A glutamate on an exposed helix, flanked by lysines and hydrophobic side chains, marks the middle of a nanobody's modeled site on a bacterial RelE/StbE family addiction module toxin.

Target sequence: MKYTITYTKAFKKDFKKLSPKDQEHTLEILTRLANGESLEPKYKDHALKGEYANCRDCHIRPDLVLIYRYNDDFLELVAMRISSHSEVF

Starting nanobody: QVQLVETGGGLVQPGGSLRLSCTASGFTFADHFMHWVRQAPGKGLEWLSGIYSDGGDTNYADSVKGRFTISRDNAKNTLYLQMNSLQPDDTAVYFCAKLKVNLDIPPQYYWGQGTQVTVSS

A model of the two together, with the target as the first chain:
Amino acid sequence: MKYTITYTKAFKKDFKKLSPKDQEHTLEILTRLANGESLEPKYKDHALKGEYANCRDCHIRPDLVLIYRYNDDFLELVAMRISSHSEVF
Amino acid sequence: QVQLVETGGGLVQPGGSLRLSCTASGFTFADHFMHWVRQAPGKGLEWLSGIYSDGGDTNYADSVKGRFTISRDNAKNTLYLQMNSLQPDDTAVYFCAKLKVNLDIPPQYYWGQGTQVTVSS
Repeated sequence: MKYTITYTKAFKKDFKKLSPKDQEHTLEILTRLANGESLEPKYKDHALKGEYANCRDCHIRPDLVLIYRYNDDFLELVAMRISSHSEVF
Repeated sequence: QVQLVETGGGLVQPGGSLRLSCTASGFTFADHFMHWVRQAPGKGLEWLSGIYSDGGDTNYADSVKGRFTISRDNAKNTLYLQMNSLQPDDTAVYFCAKLKVNLDIPPQYYWGQGTQVTVSS
């Protein structure tokens, strides 16, 4: 993998609430992102602004949002949150 | 215990077609994302394609897009890879793969023994 994946405490707490199917899907997408892959348009992957200015958002499902960021200095992908849109924003 | 058994490899001429199968056991196949990967001689693993548990969404590496088609039959616990327009550069051992879900380790896959595909005149 191009990037090492790390998980925040918030992400781990969020992740435990997910169904097994959503857990697997989330980890699949994280693995692709850590390999430097671009995602299909349906995931709506994009940079965030404001409070999350160094983070990105992608939709695992329409109402399941992954918040993540790259740390290029350490070749690290940090998984920040995984929850519904309303709970993140 | 997760078991994946790849079959259907062989020798084929350039431009030919081949269909690979992967029979899964030791887990509920219908609930899991599945992948095909390959390893050419002297090279690392190359991810080729993935398919979501319901079979509705698929994705492909650019190197095989348009030539390879992933599919699954959840009733038979079987994953397929239809390979068309094969070229010598497609020569490799092909594996089906399943992601291990464990946040305490780096992402890892279960995979089978593989099936050899050789494209040669």

Residues are numbered sequentially along each chain, without an antibody scheme, which makes that glutamate the target's Glu24. All structures here are computed, and so are the effects on binding, none of which has been checked by experiment. Each trial mutates the binder and is compared with the baseline, the best design so far.

Q: The binder's Phe33, in CDR1, rests against target His25 and Glu28, and its backbone hydrogen-bonds to Glu24. What does F33P do?

A: Predicted binding is weaker, and the variant finds no reliable position on the target. Proline lacks a backbone NH and restricts the chain's angles, so it may distort this part of the loop.

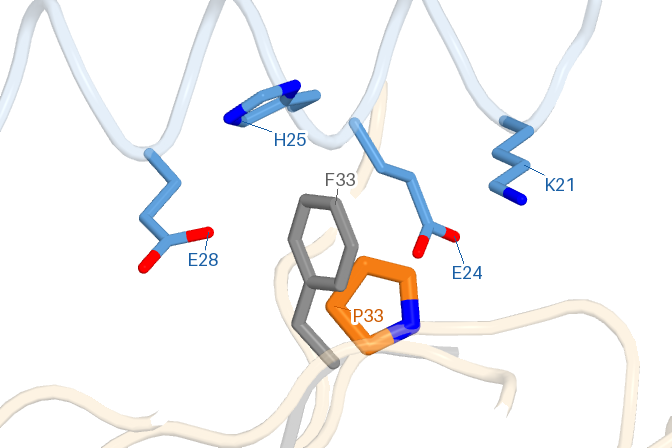
F33P near target Lys21, Glu24, His25 and Glu28, with the old side chain gray, the new one orange and the target's residues blue. In every panel, a dashed line is a polar contact in that particular model; the text goes by what most predictions agree on, which may be fewer bonds.

Q: In CDR3, Leu103 lies against target Tyr7 and Phe15, while Pro107 touches target Met1. How do L103G and P107F fare together?

A: The pair is inferior by the score, and its modeled placement is uncertain. Glycine strips away a hydrophobic side chain, and phenylalanine replaces a compact, rigid residue with a bulky one. Either could unsettle CDR3, but their effects cannot be separated here.

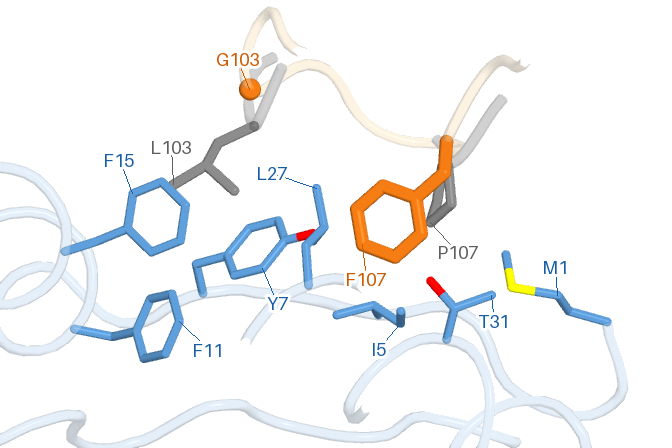
L103G and P107F laid onto the earlier design's pose, with target Met1, Ile5, Tyr7, Phe11, Phe15, Leu27 and Thr31.

Q: His32 in CDR1 touches and hydrogen-bonds to target Glu24, while Asn59 in CDR2 only grazes target Arg32 and Glu40. What follows from H32Y with N59F?

A: These mutations are predicted to diminish binding, and no dependable complex emerges. Losing histidine's hydrogen bond could matter, as could placing a nonpolar ring beside charged side chains.

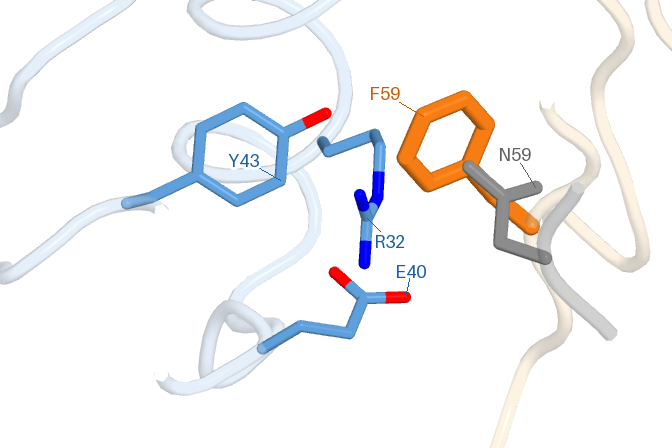
N59F beside target Arg32, Glu40 and Tyr43.

Q: Pro106 in CDR3 has no consistent contact with the target. What is the effect of P106Q?

A: Predicted binding is stronger, and P106Q enters the baseline. Gln106 meets target Met1 and Thr4 and hydrogen-bonds to the backbone of Ile5, while the binder's Pro107 gains contact with target Thr31. A neutral amide is a good partner for exposed backbone groups, so it probably helps tie CDR3 to this strand.

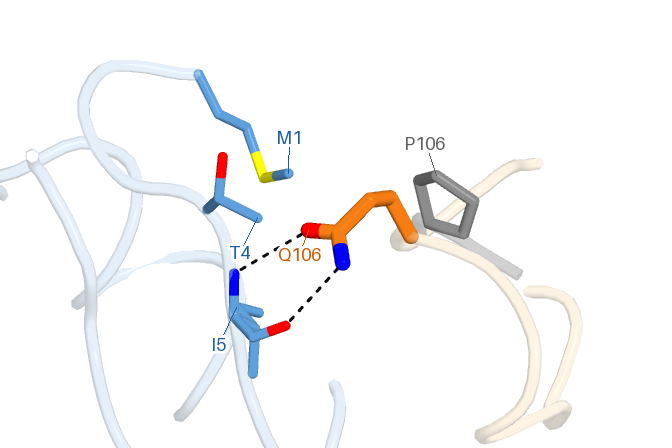
P106Q with target Met1, Thr4 and Ile5.

Q: In this baseline, Phe33 touches target Glu28 and keeps its backbone hydrogen bond to Glu24. How does F33V compare?

A: The score is about level, so Phe33 stays. Valine preserves the backbone bond but does not reach Glu28, and the binder's His35 loses its hydrogen bond to that glutamate. The aromatic ring appears dispensable here.

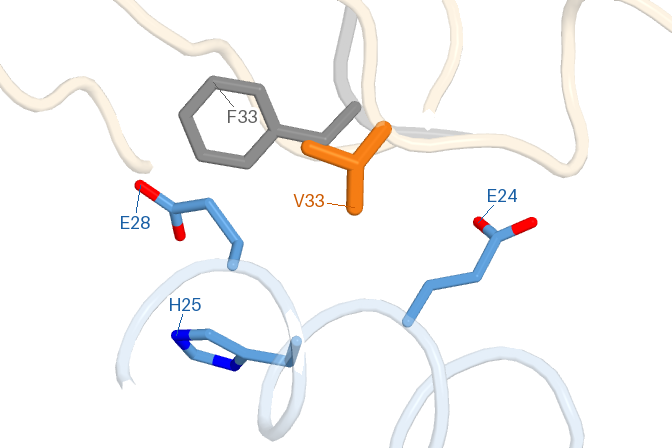
F33V facing target Glu24, His25 and Glu28.

Q: Gln106 sits against target Met1 and Thr4 and bonds to the Ile5 backbone. What happens with Q106E?

A: Predicted binding is far weaker, with no trustworthy arrangement of the chains. Glutamate has nearly the shape of glutamine, but it is charged and its side chain cannot donate a hydrogen bond. This suggests that the strand needs a neutral donor.

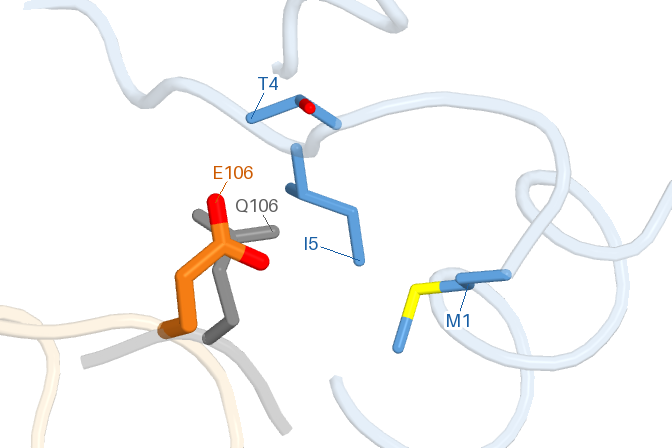
Q106E next to target Met1, Thr4 and Ile5.

Q: Leu103 now nestles among target Tyr7, Phe11, Lys12, Phe15 and Leu27. What does its isomer do in L103I?

A: Predicted binding hardly changes, and leucine remains. Ile103 keeps these contacts except Phe11, while the binder's Tyr52 loses a hydrogen bond to target His25. This largely hydrophobic patch seems to accept either branching pattern.

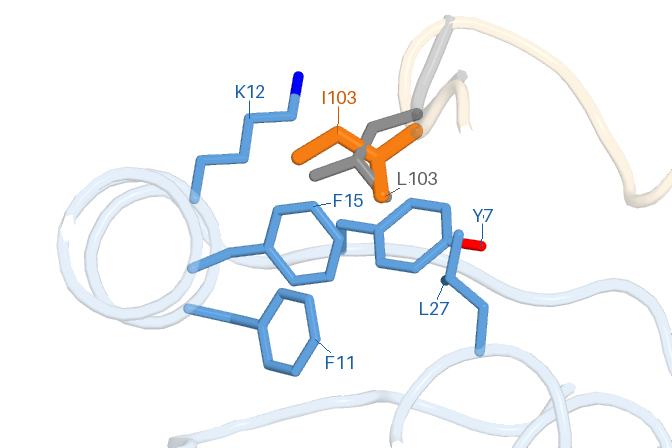
L103I among target Tyr7, Phe11, Lys12, Phe15 and Leu27.

Q: Leu99 in CDR3 leans on target Leu27 and Glu28. How does L99Q fare?

A: It roughly ties the baseline and is not kept. Gln99 touches target Glu24 and Leu27. The binder's Trp47 and Ser53 reach target Glu28 and Lys21, respectively, and its Tyr52 hydrogen-bonds to target Asp22. Meanwhile, binder His35 loses its bond to Glu28, Val101 parts from Glu24, and Leu103 parts from Leu27. The gains and losses plausibly cancel.

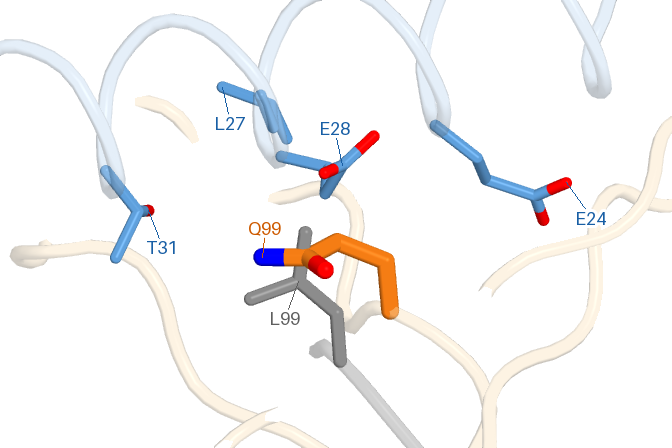
L99Q with target Glu24, Leu27, Glu28 and Thr31.

Q: The binder's His32 still touches and bonds to target Glu24, and its Asn59 only brushes target Arg32 and Glu40. What comes of H32Y with N59K?

A: The combination is predicted to boost binding, and both mutations are carried forward. Tyr32 touches Glu24 without the hydrogen bond, and binder Asp31 gains contact with target Lys21. Lys59 forms a salt bridge with Glu40 and lies against target Arg32 despite their like charges. Lysine may suit this charged surface better than phenylalanine, but the baseline has changed since that trial, and neither mutation is isolated.

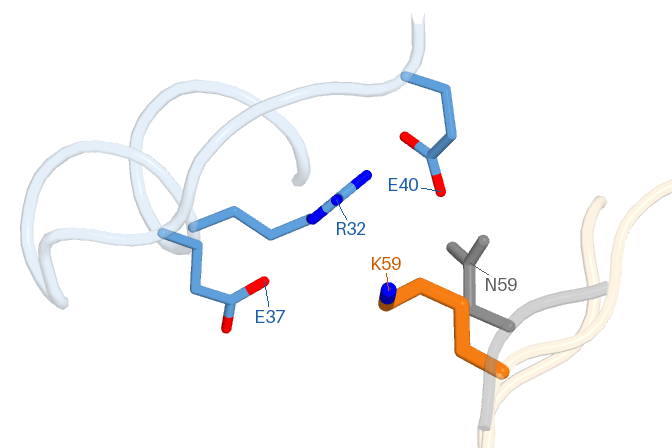
N59K near target Arg32, Glu37 and Glu40.

Q: Phe33 now contacts target Glu24, His25 and Glu28, with its backbone bonded to Glu24. What does F33V do in this setting?

A: This time it is superior by the score and joins the baseline. Val33 retains the backbone bond and touches Glu24 and Glu28, giving up His25. No added contact explains the gain. A smaller side chain may fit better once Tyr32 and Lys59 are present, so a mutation that is neutral in one background can deserve another test.

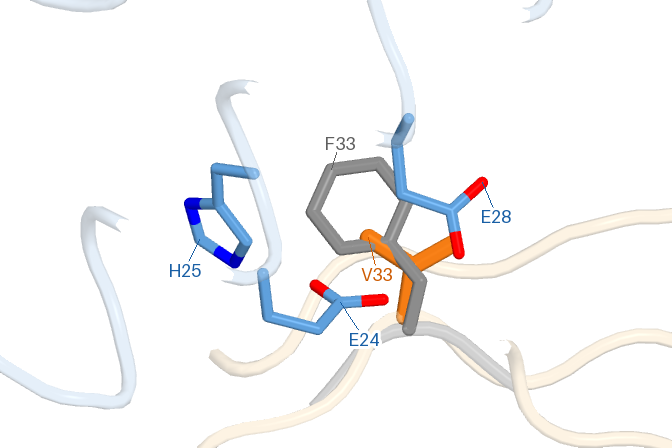
F33V alongside target Glu24, His25 and Glu28.

Q: The binder's Tyr32 rests on target Glu24. What is the result of Y32P?

A: Predicted binding is stronger, and the baseline takes Pro32, which still touches Glu24. Binder Asp31 reaches target Pro20, Ser53 meets target Lys21, and Lys98 in CDR3 forms a salt bridge with Glu24. Val33 loses both its backbone bond and its packing with Glu24. Proline probably reshapes CDR1 so that other residues meet the helix more favorably.

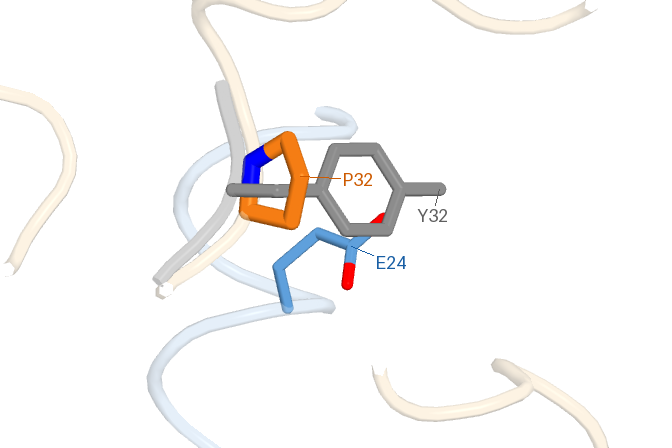
Y32P against target Glu24.

Q: Pro32 contacts the acidic target residue Glu24. How does P32R compare?

A: It is inferior by the score. The new arginine touches target Lys21 and Glu24, and Val33 regains its backbone bond, but binder Asp31 leaves target Pro20 and Lys21, and Ser53 also leaves Lys21. The loop shape set by proline seems to be worth more than a positive charge at this position.

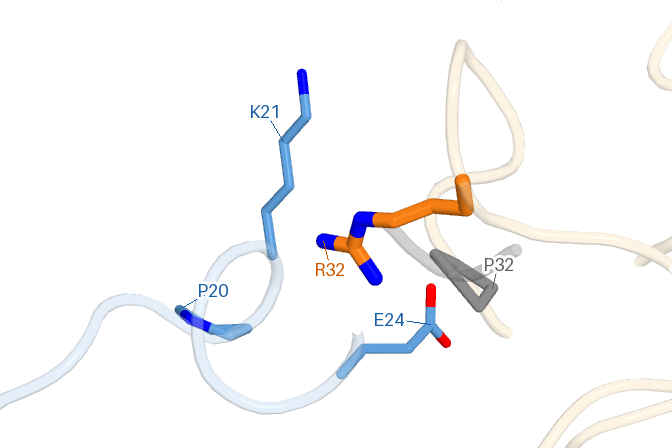
P32R with target Pro20, Lys21 and Glu24.

Q: Lys98 forms a salt bridge with target Glu24. What does K98Y do?

A: It is predicted to diminish binding sharply. Tyr98 makes no lasting contact, and the nanobody shifts on the target. Binder Val33 now touches Glu24, His35 hydrogen-bonds to it, and Tyr52 meets target Lys21, while Asp31 and Pro32 lose their hold on the helix. The new contacts apparently cannot replace the charge pair and the placement it supports.

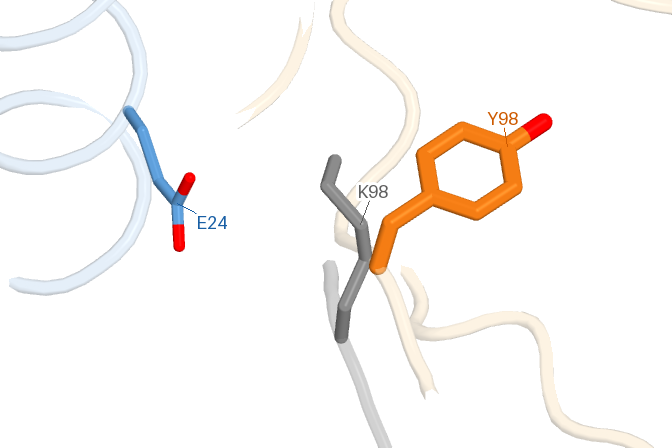
K98Y and target Glu24.

Q: Val33 lies against target Glu28. What follows from V33Y?

A: Predicted binding is much weaker. Tyr33 still touches Glu28, but binder Asp31 loses target Pro20, and Ser53 loses target Lys21. The large ring may prop the neighboring loops away from the start of the helix.

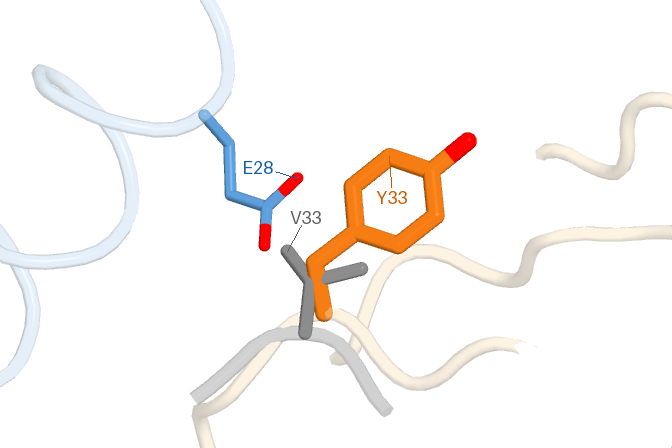
V33Y beside target Glu28.

Q: Lys59 pairs with target Glu40 while pressing against the similarly positive target Arg32. How does K59Q fare?

A: The score is essentially unchanged, and Lys59 stays. Gln59 hydrogen-bonds to Glu40, and binder Ser53 loses contact with target Lys21. Relief from repulsion may offset the loss of the salt bridge.

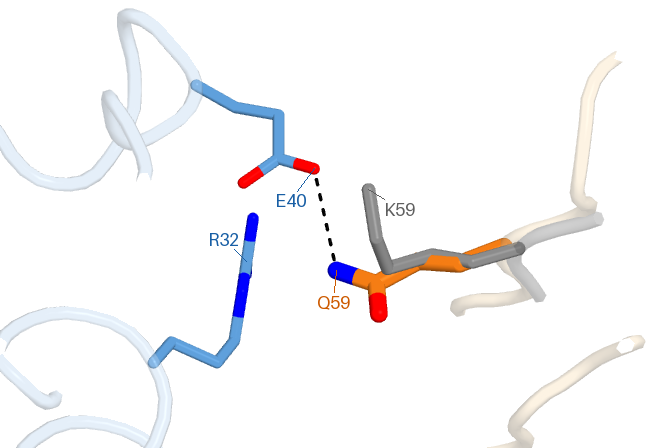
K59Q with target Arg32 and Glu40.

Q: Pro107 fits against target Met1, Ile5 and Thr31. What happens with P107L?

A: The variant is far inferior by the score and cannot be placed with confidence. Leucine is hydrophobic too, so the likely requirement is proline's compact shape or its restraint on the CDR3 backbone.

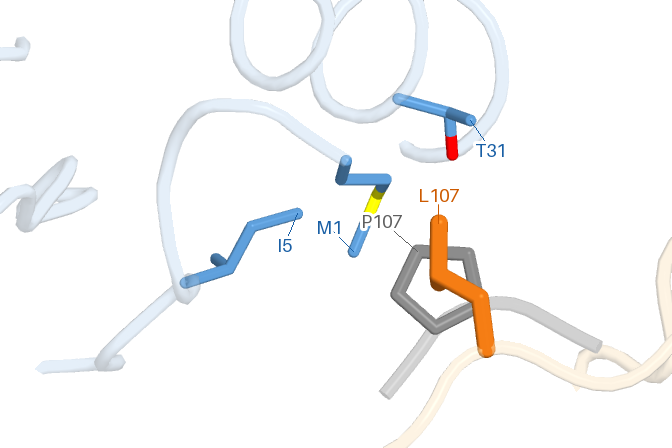
P107L laid onto the earlier design's pose, with target Met1, Ile5 and Thr31.

Q: Lys98 is paired with target Glu24. What is the effect of a small polar replacement, K98N?

A: Predicted binding is far weaker, and the model settles on no convincing complex. Asparagine is short and uncharged. Since both it and the bulky tyrosine do badly, the shared cause is probably the missing positive charge within reach of Glu24.

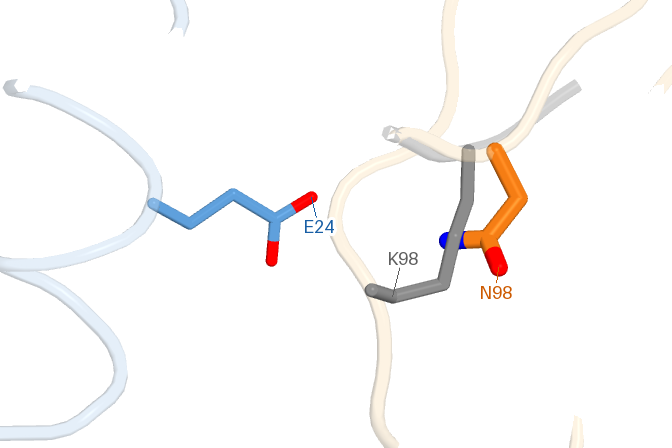
K98N near target Glu24.

Q: Val33 touches target Glu28, while Gln106 contacts target Met1 and Thr4 and bonds to the Ile5 backbone. What do V33F and Q106E do together?

A: They are predicted to diminish binding greatly. Phe33 touches target His25 and Glu28, but Glu106 has no stable partner. Binder Pro107 also loses target Ile5, and Ser53 loses target Lys21. Earlier trials make both mutations plausible contributors, although their shares are unknown.

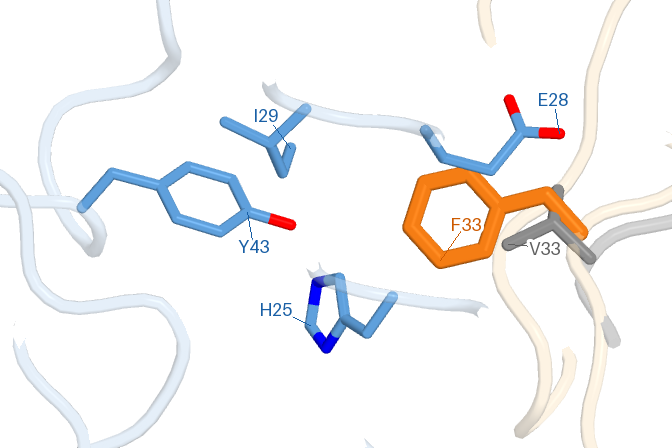
V33F among target His25, Glu28, Ile29 and Tyr43.

Q: Tyr52 in CDR2 rests on target His25 and hydrogen-bonds to target Arg32. What does Y52F do?

A: Predicted binding stays about the same, and tyrosine is retained. Lacking the hydroxyl, Phe52 merely skims target Tyr43. Binder Ser53 loses target Lys21, and Gln106 loses target Met1. The contacts do not explain why these losses cost so little.

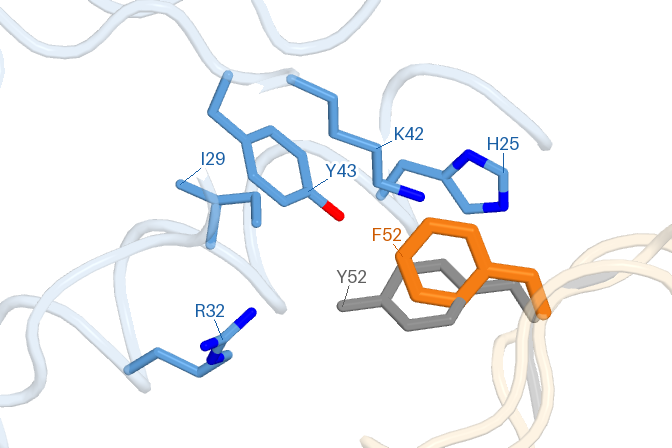
Y52F with target His25, Ile29, Arg32, Lys42 and Tyr43.

The best design overall carries H32P, F33V, N59K and P106Q. Its predicted binding is far stronger than that of the starting nanobody, and its interface is modeled with confidence.

Final sequence: QVQLVETGGGLVQPGGSLRLSCTASGFTFADPVMHWVRQAPGKGLEWLSGIYSDGGDTKYADSVKGRFTISRDNAKNTLYLQMNSLQPDDTAVYFCAKLKVNLDIQPQYYWGQGTQVTVSS

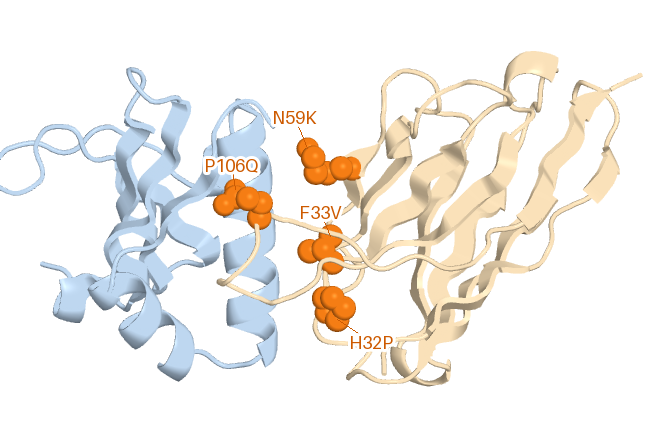
The whole final complex, with the target pale blue, the binder pale orange and the side chains that differ from the start as orange spheres.

The predictions favor a binder that meets the target's Glu24 with a long, positive side chain, Lys98. In CDR1 they favor Pro32 followed by a small Val33, an arrangement in which binder Asp31 and Ser53 reach the start of the target helix and His35 bonds to target Glu28. Along CDR3, they favor leucine or isoleucine at 103 for the patch around target Tyr7 and Phe15, a neutral amide at 106 for the backbone of target Ile5, and a compact proline at 107. Position 59 does about equally well with lysine or glutamine facing target Glu40, and there is also latitude for glutamine at 99 and phenylalanine at 52.

The changes to avoid, by the same predictions, are removing the charge at 98, putting glutamate at 106, enlarging 107, placing arginine at 32, and using proline at 33 or an aromatic ring there next to Pro32.